Side-chain substitutions in a minibinder against a GNAT-family acetyltransferase

The site on this GNAT-family acetyltransferase from Rubrobacter radiotolerans posed a mixed chemical problem. Exposed aromatic and aliphatic side chains lay among numerous carboxylates, so a binder had to cover nonpolar surface without burying charges that lacked a partner.

Target sequence: MSRPDRTSVELRPLTPGNWREFVALRVGESQRGYVDENVLALAETAVHEELAAYGAYAEGEPVGMLVFGESEPGVGMIHHVMLAEEHQGRGLGREVLRAALELARERDLGRVVLSYIPGNPAARLYESLGFRHTGKKWGEEPVMALDLRREAPG

Starting binder, a three-helix design of 87 residues: RRFSASELRRSYRRVLSRPMTPEQREEFDRMREEFSREALEALRRLMGASSPEDEEEDEELKERLRRILEARFRALQELIRRREQQQ

Here is the predicted structure of the unmutated complex.
Amino acid sequence: MSRPDRTSVELRPLTPGNWREFVALRVGESQRGYVDENVLALAETAVHEELAAYGAYAEGEPVGMLVFGESEPGVGMIHHVMLAEEHQGRGLGREVLRAALELARERDLGRVVLSYIPGNPAARLYESLGFRHTGKKWGEEPVMALDLRREAPG
Amino acid sequence: RRFSASELRRSYRRVLSRPMTPEQREEFDRMREEFSREALEALRRLMGASSPEDEEEDEELKERLRRILEARFRALQELIRRREQQQ
């Protein structure tokens, strides 16, 4: 009866042709304490070869940004992820994370890790996707992981 | 010296993970905006490069970005030190 309300998200590498659209995206004021500026996250990828930046598109529109890399062999890391304020509240955060996990599967990674600043509501979203606390911290940030090997990528 | 992405992230995140007075928040935000503006200018130039001669400019711009990120790292460390001394 009810139709799915899920809008798919596509990740595309940042390029000279699209990067400005993504560094212009901003989180809301309440989230500025949890998320770095996109332009600085992009700058990190220019000097750290293990990191790559992706723009997230929904219905052809820029909605968010992802920085993803391999923290060690077989382990992906979500280094930076955000949605623009005007695109929040529609389930797109979940879809960006699903797209990041699909990226990891395409690279035949067995595991994805992330960390978050304590108090960040996104921790509940990570848990809902299957991320579990590892018991470790990076500085003050709890580290969560998701094991991808359970469902063999195809 | 080179800093890993993890080192830069941890320093920035340590500042964010602690309560700030409104005055400290405003200083942090001003610092963030300043480094963002500098990074934007260097990235604008870097993303426009497309020829062999641009490879030398690319390396110069990447080094500029590295210096911006290192300067931010040190500014964040100083902010952390000052906040710890205010107690």

All structures and changes in binding described here were computed, and none was measured. Each variant was built on the best design so far, termed the working design, and compared with it. Substitutions always refer to the binder, and target residues are labelled as such.

The first variant carried S6L and L8R in helix 1, where S6 had no steady contact and L8 only grazed target H48. For this variant, binding was predicted to improve. L6 packed against target M77 and W138, while R8 formed a salt bridge with target E44 and a hydrogen bond to H48. Binder A5 also settled against target E44 and H48, although binder D29 lost its salt bridge to target R32. Leucine plausibly covered unused nonpolar surface while arginine answered a nearby carboxylate, but their contributions could not be separated. Both were carried forward in the working design.

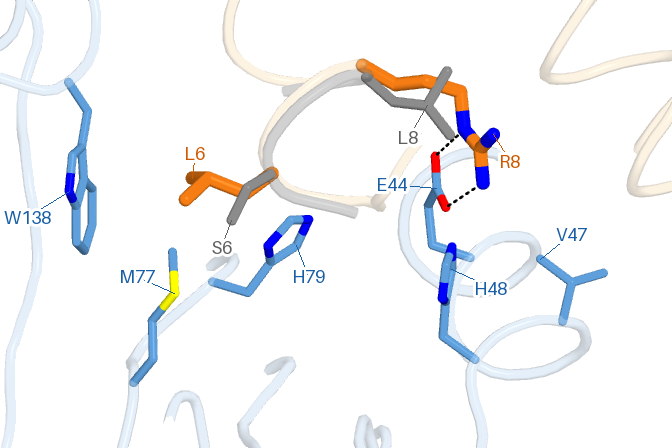
S6L and L8R near target E44, H48, M77 and W138, with old side chains in gray, new ones in orange and target residues in blue. Here and below, any dashes link polar atoms that lie close in one sampled model; some don't hold up in repeat predictions, and the text doesn't count them.

R9H, Y12H and L16M altered the same helix. R9 had hydrogen-bonded to target S115 and the H79 backbone and paired with E141; Y12 had rested on target D36, and L16 on target G33, Y34 and I117. Adding these substitutions was expected to weaken binding. H9 packed against target E44 and H79 without arginine's polar bonds, H12 had no steady partner, and M16 made only glancing contact. Histidine, being shorter and mostly neutral, probably could not replace the arginine, though all three changes may have contributed.

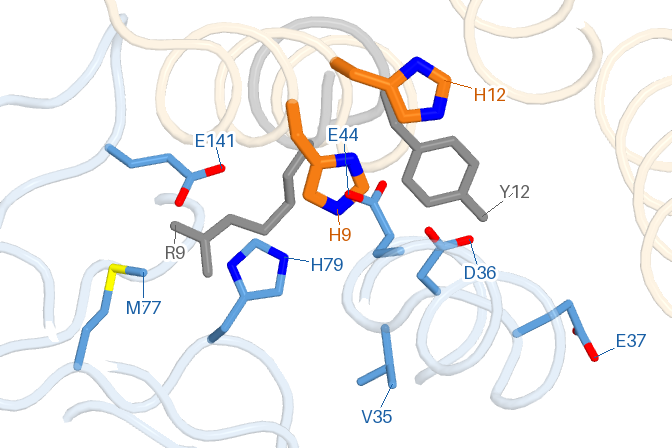
R9H and Y12H with target D36, E44, H79 and E141.

F3E, S36V and M47F were introduced together. F3, in the N-terminal loop, had brushed target H48. In helix 2, S36 had lain at the margin of target E37, V39 and L40, and M47 had packed on target P16 and W19. The computed effect on binding was a large reduction. No reliable bound arrangement emerged, so the cause could not be traced, although a rigid ring might fit poorly where flexible methionine had sat.

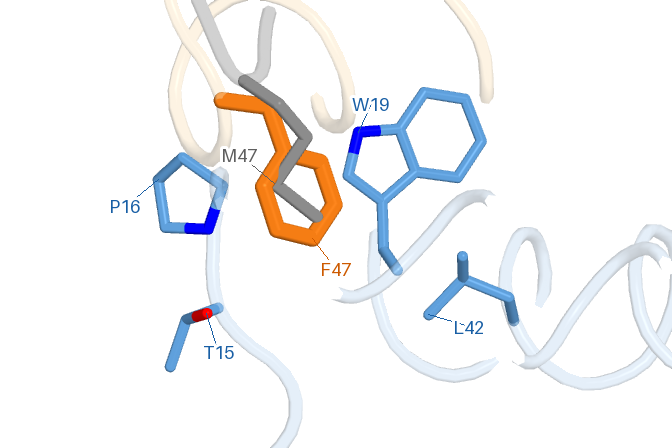
M47F with target P16, W19 and L42.

Another variant combined A5S with L69F and R72Y in helix 3. A5 had contacted target E44 and H48, L69 had packed on target A43 and E44, and R72 had paired with target D36 while lying against L40. When these were applied, the modelled interaction weakened greatly. Both rings packed on target L40, but Y72 offered no charge to D36, and S5 gave up the alanine's contacts. Salt bridges from binder R8 and R9 also disappeared. The added aromatic packing apparently did not offset these losses.

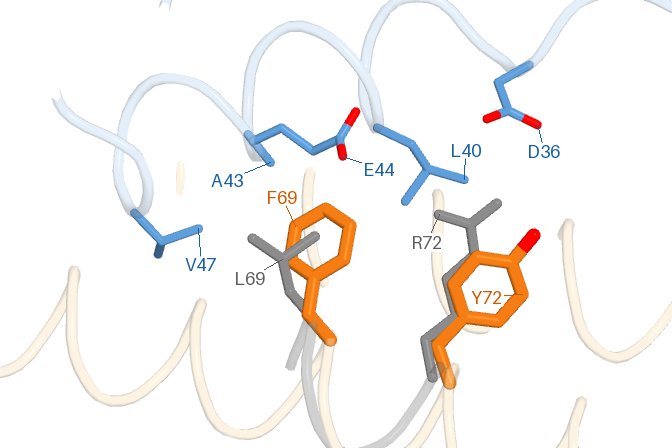
L69F and R72Y with target D36, L40, A43 and E44.

A5L and R72K again changed the alanine beside target E44 and H48 and the arginine on target D36 and L40. For this pair, predicted binding deteriorated. L5 reached target H48, L51, M77 and H79, and K72 kept the salt bridge but not the packing on target L40. Binder R8 and R18 lost their bridges to target E44 and E140, respectively. The bulkier residue at position 5 may have nudged helix 1, gaining local contact at the expense of charge pairs.

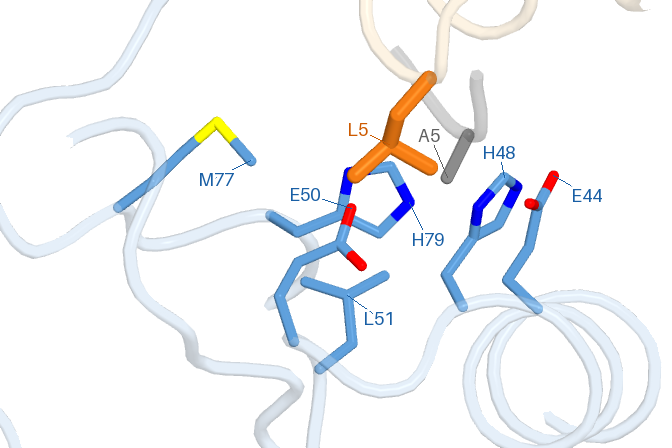
A5L with target E44, H48, L51, M77 and H79.

S17D and L46I replaced a helix 1 serine that hydrogen-bonded to target E140 and a helix 2 leucine that skimmed target A46. Adding them was predicted to make binding much weaker. Neither new residue held a steady contact, and binder A5 left target E44 and H48. Aspartate put a negative charge where a hydroxyl had bonded to glutamate, so repulsion was a likely factor, although the isoleucine could not be excluded.

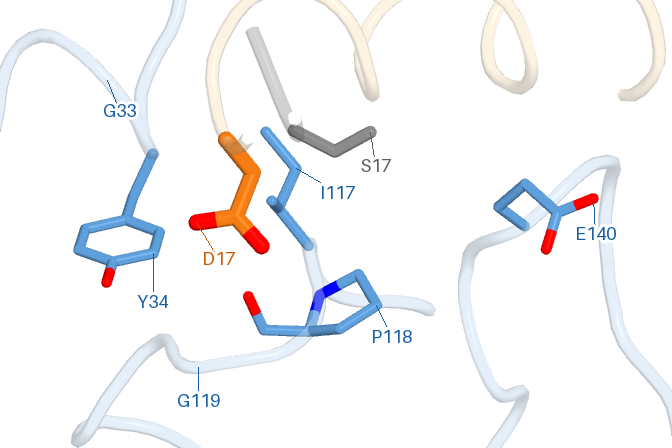
S17D with target Y34, I117 and E140.

R13V, L65A and R72Q shortened three side chains. R13, in helix 1, had paired with target E141, packed on I117 and hydrogen-bonded to the S115 backbone. L65, in helix 3, had lightly touched target A43, A46 and V47, and R72 had paired with target D36. Judged against the working design, the predicted effect was a large reduction in binding. The complex could not be modelled with confidence. Removing positive charges that faced separate acidic patches was a plausible cause.

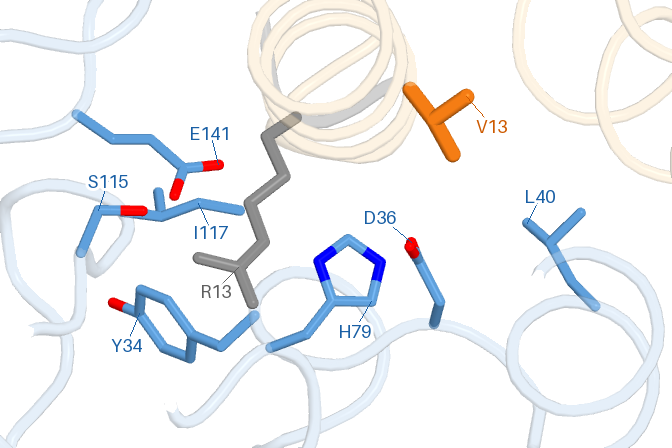
R13V with target S115, I117 and E141.

Y12L, R32K and M47T changed the tyrosine on target D36, the methionine on target P16 and W19, and a helix 2 arginine that paired with target E37 while lying against target R32. With these applied, the interaction was expected to weaken greatly. The binder again had no dependable placement, leaving no contacts to explain the result. Lysine preserved the charge at position 32, but any of the three changes could have been responsible.

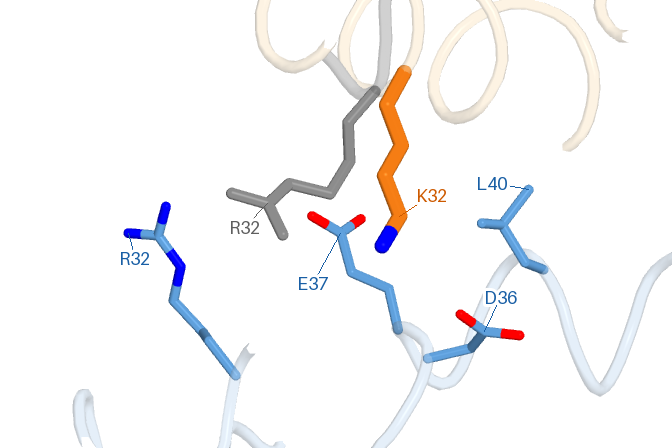
R32K with target R32, D36 and E37.

A5N and R18H replaced the alanine against target E44 and H48 and the arginine, in the loop after helix 1, that paired with target E140. For this variant, binding was computed to deteriorate. N5 only brushed target H48, and H18 had no lasting contact. Binder R8 also lost target E44, and binder R9 its hydrogen bond to target S115. As with serine and leucine, a residue larger than alanine at position 5 may have disturbed the seating of the helix.

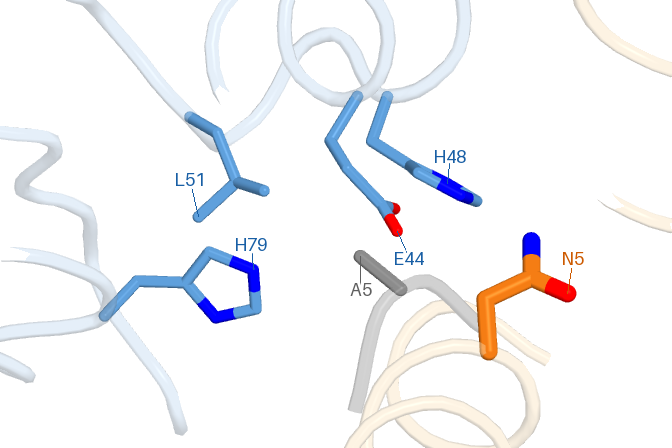
A5N with target E44, H48 and H79.

L16Y and R32W put aromatic rings in place of the leucine on target G33, Y34 and I117 and the arginine paired with target E37. Adding them was predicted to loosen binding. The binder shifted, Y16 found no steady partner, and W32 merely grazed target D36 and L40. Binder R72 gained a salt bridge to target E44, but binder A5 lost its hold. Poor fit of the rings and loss of the E37 pairing were both reasonable explanations.

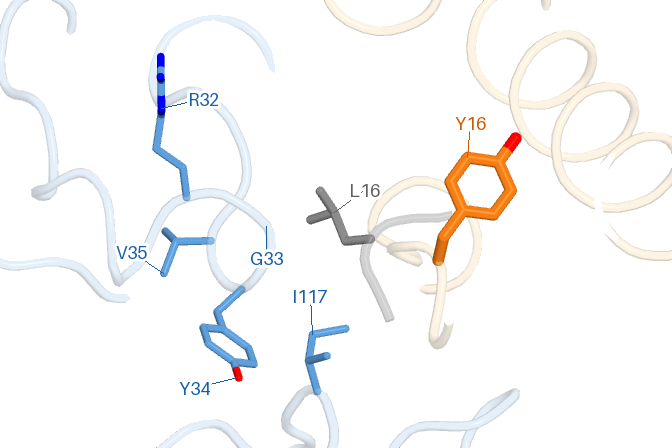
L16Y with target G33, Y34 and I117.

S4D, L16F and S36A changed the same leucine, a loop serine at the edge of target H48, and the serine bordering target E37, V39 and L40. Their modelled effect on binding was a large reduction. The binder again moved, with neither D4 nor F16 in steady contact and A36 just reaching target V39. Methionine, tyrosine and phenylalanine had each failed to reproduce the packing of L16, which suggested a preference for leucine's shape, though none was tested alone.

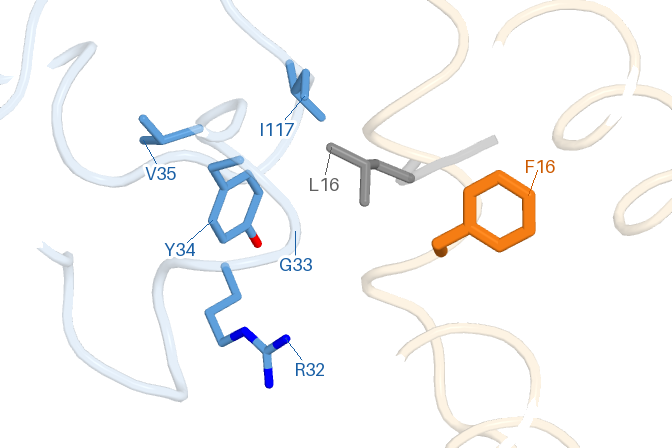
L16F with target G33, Y34 and I117.

R18L, L40K and L69Q affected the arginine paired with target E140, a helix 2 leucine on target W19 and V39, and the leucine on target A43 and E44. When these were applied, the predicted interaction weakened. K40 still packed on the same residues, and Q69 hydrogen-bonded to target E44 and the backbone of target L40. L18, however, had no steady contact, and binder R8 lost target E44. The new hydrogen bonds probably did not repay the lost salt bridges and the placement of a charge on nonpolar surface.

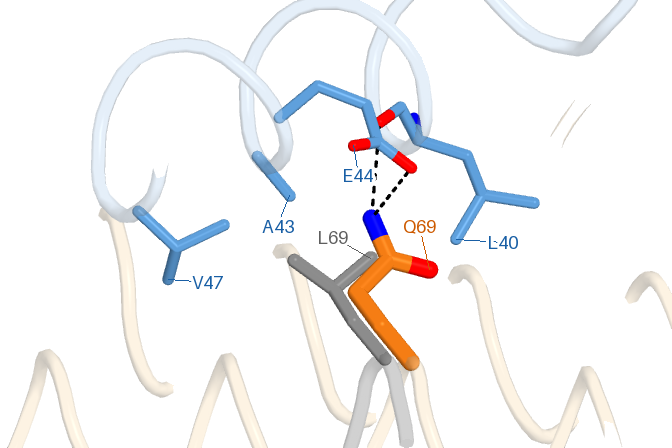
L69Q with target L40, A43 and E44.

A39Y and R72A enlarged a helix 2 residue that barely reached target V39, L40 and A43 and truncated the arginine on target D36 and L40. For this variant, binding was expected to deteriorate sharply. Y39 packed on all its neighbours, but A72 made no steady contact, and binder L6 and R8 lost target M77 and E44, respectively. As in the aromatic helix 3 variant, extra packing seemed unable to compensate for lost charge pairs.

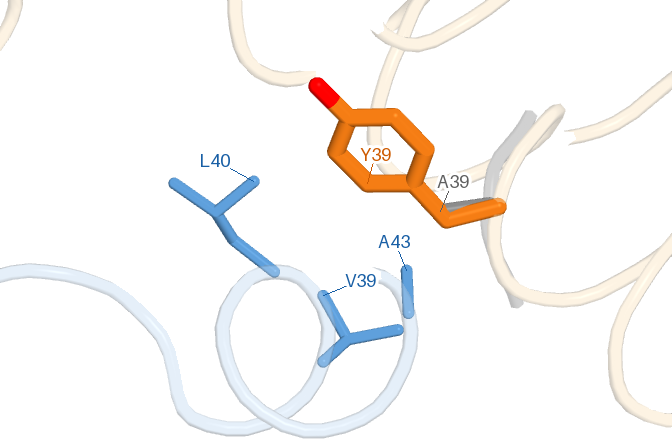
A39Y with target V39, L40 and A43.

F3R, S4F and L46M involved peripheral residues, the first two brushing target H48 and the third target A46. Adding them was computed to make binding much weaker. R3 grazed target E72, F4 had no steady partner, and M46 remained marginal. Binder A5 and R8 lost their contacts with target E44, hinting at a disturbed start to helix 1, but the local changes did not explain the size of the effect.

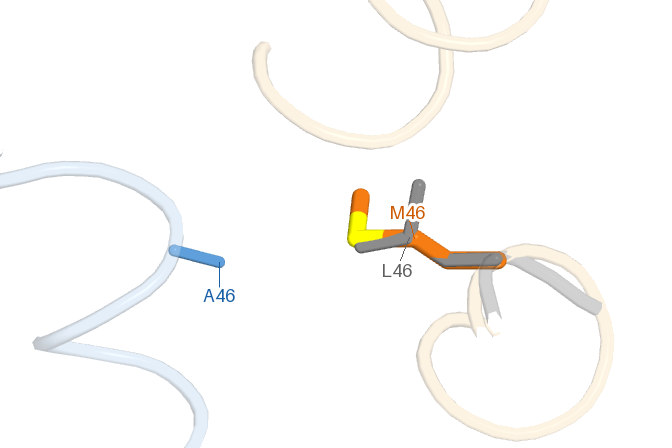
L46M with target A46.

R8Q, R18K and F35M replaced the arginine bound to target E44 and H48, the arginine paired with target E140, and a helix 2 phenylalanine just touching target L40. The predicted effect was a reduction in binding. Neither Q8 nor K18 kept a steady contact, and M35 stayed peripheral. Lysine, like histidine and leucine, did not hold target E140, suggesting that position 18 needed arginine's reach or geometry as well as its charge.

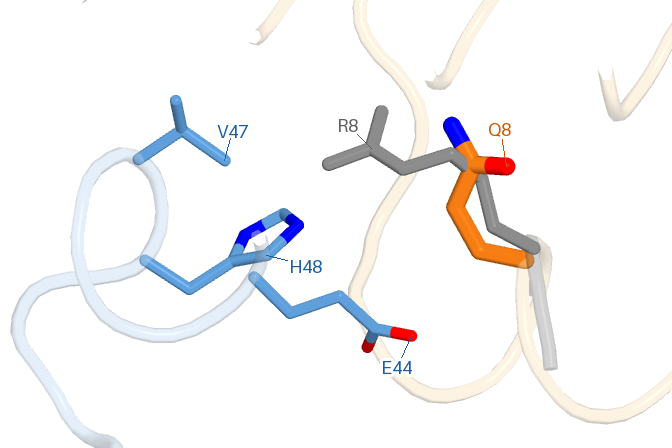
R8Q with target E44, V47 and H48.

Y12F, D29E and R66Q altered the tyrosine on target D36, a helix 2 aspartate then without a steady partner, and a helix 3 arginine packed on target V47. When these were applied, the interaction was predicted to strengthen. F12 kept the packing on D36, E29 formed a salt bridge with target R32, and Q66 only brushed V47. Binder R32 also gained a hydrogen bond to the backbone of target V35. Glutamate's extra methylene probably eased the reach to the arginine, and the tyrosine hydroxyl appeared dispensable, but no single substitution could be credited. All three entered the working design.

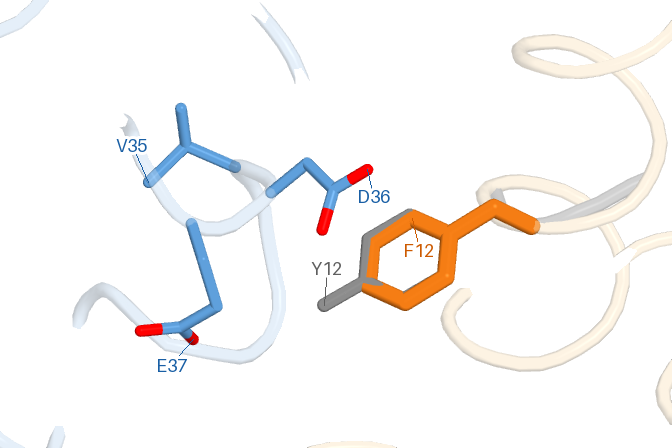
Y12F with target V35, D36 and E37.

R9Y, R44Y and L69S changed the arginine bonded to target H79, S115 and E141, a helix 2 arginine resting on target W19 close to the like charge of R20, and the leucine on target A43 and E44. For this variant, modelled binding deteriorated greatly. Y44 packed on target W19 and R20, and S69 hydrogen-bonded to target E44, but Y9 retained only packing on target H79. As with histidine at position 9, the lost polar network was a likely cost, here apparently outweighing any relief of repulsion at position 44.

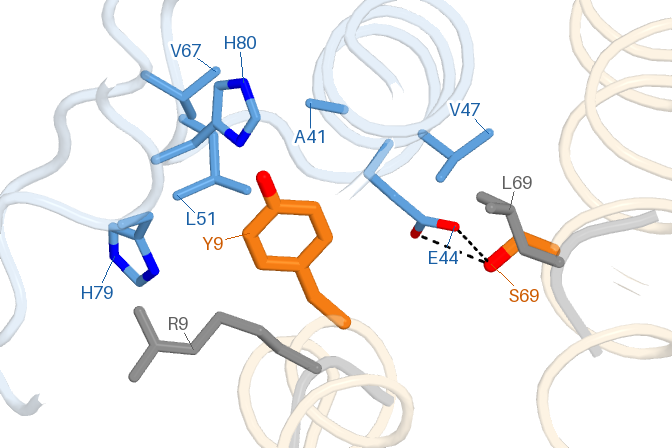
R9Y and L69S with target E44, V47 and H79.

The best design overall carried S6L, L8R, Y12F, D29E and R66Q. It had a confidently modelled interface and was predicted to bind better than the starting design.

Final binder: RRFSALERRRSFRRVLSRPMTPEQREEFERMREEFSREALEALRRLMGASSPEDEEEDEELKERLQRILEARFRALQELIRRREQQQ

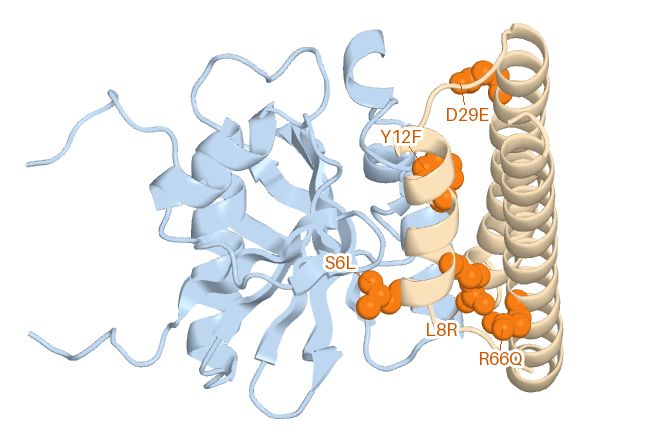
The final complex, with the target in pale blue, the binder in pale orange and side chains that differ from the start as orange spheres.

Taken together, the predictions favored arginines facing the target's carboxylates: binder R8 at E44, R9 and R13 at E141, R18 at E140, R32 at E37 and R72 at D36. Glutamate at binder position 29 complemented target R32. The favored nonpolar contacts were binder L6 on target M77 and W138, L16 on target G33, Y34 and I117, L69 on target A43 and E44, and binder L40, L43 and M47 around target W19. The models also preferred alanine at binder position 5 and a six-membered aromatic ring at position 12. They disfavored trading the paired arginines for neutral residues or lysine, placing a ring at position 16 or an acid at position 17, and gaining packing at the expense of salt bridges. Because every variant combined substitutions, these preferences remained inferences about individual positions.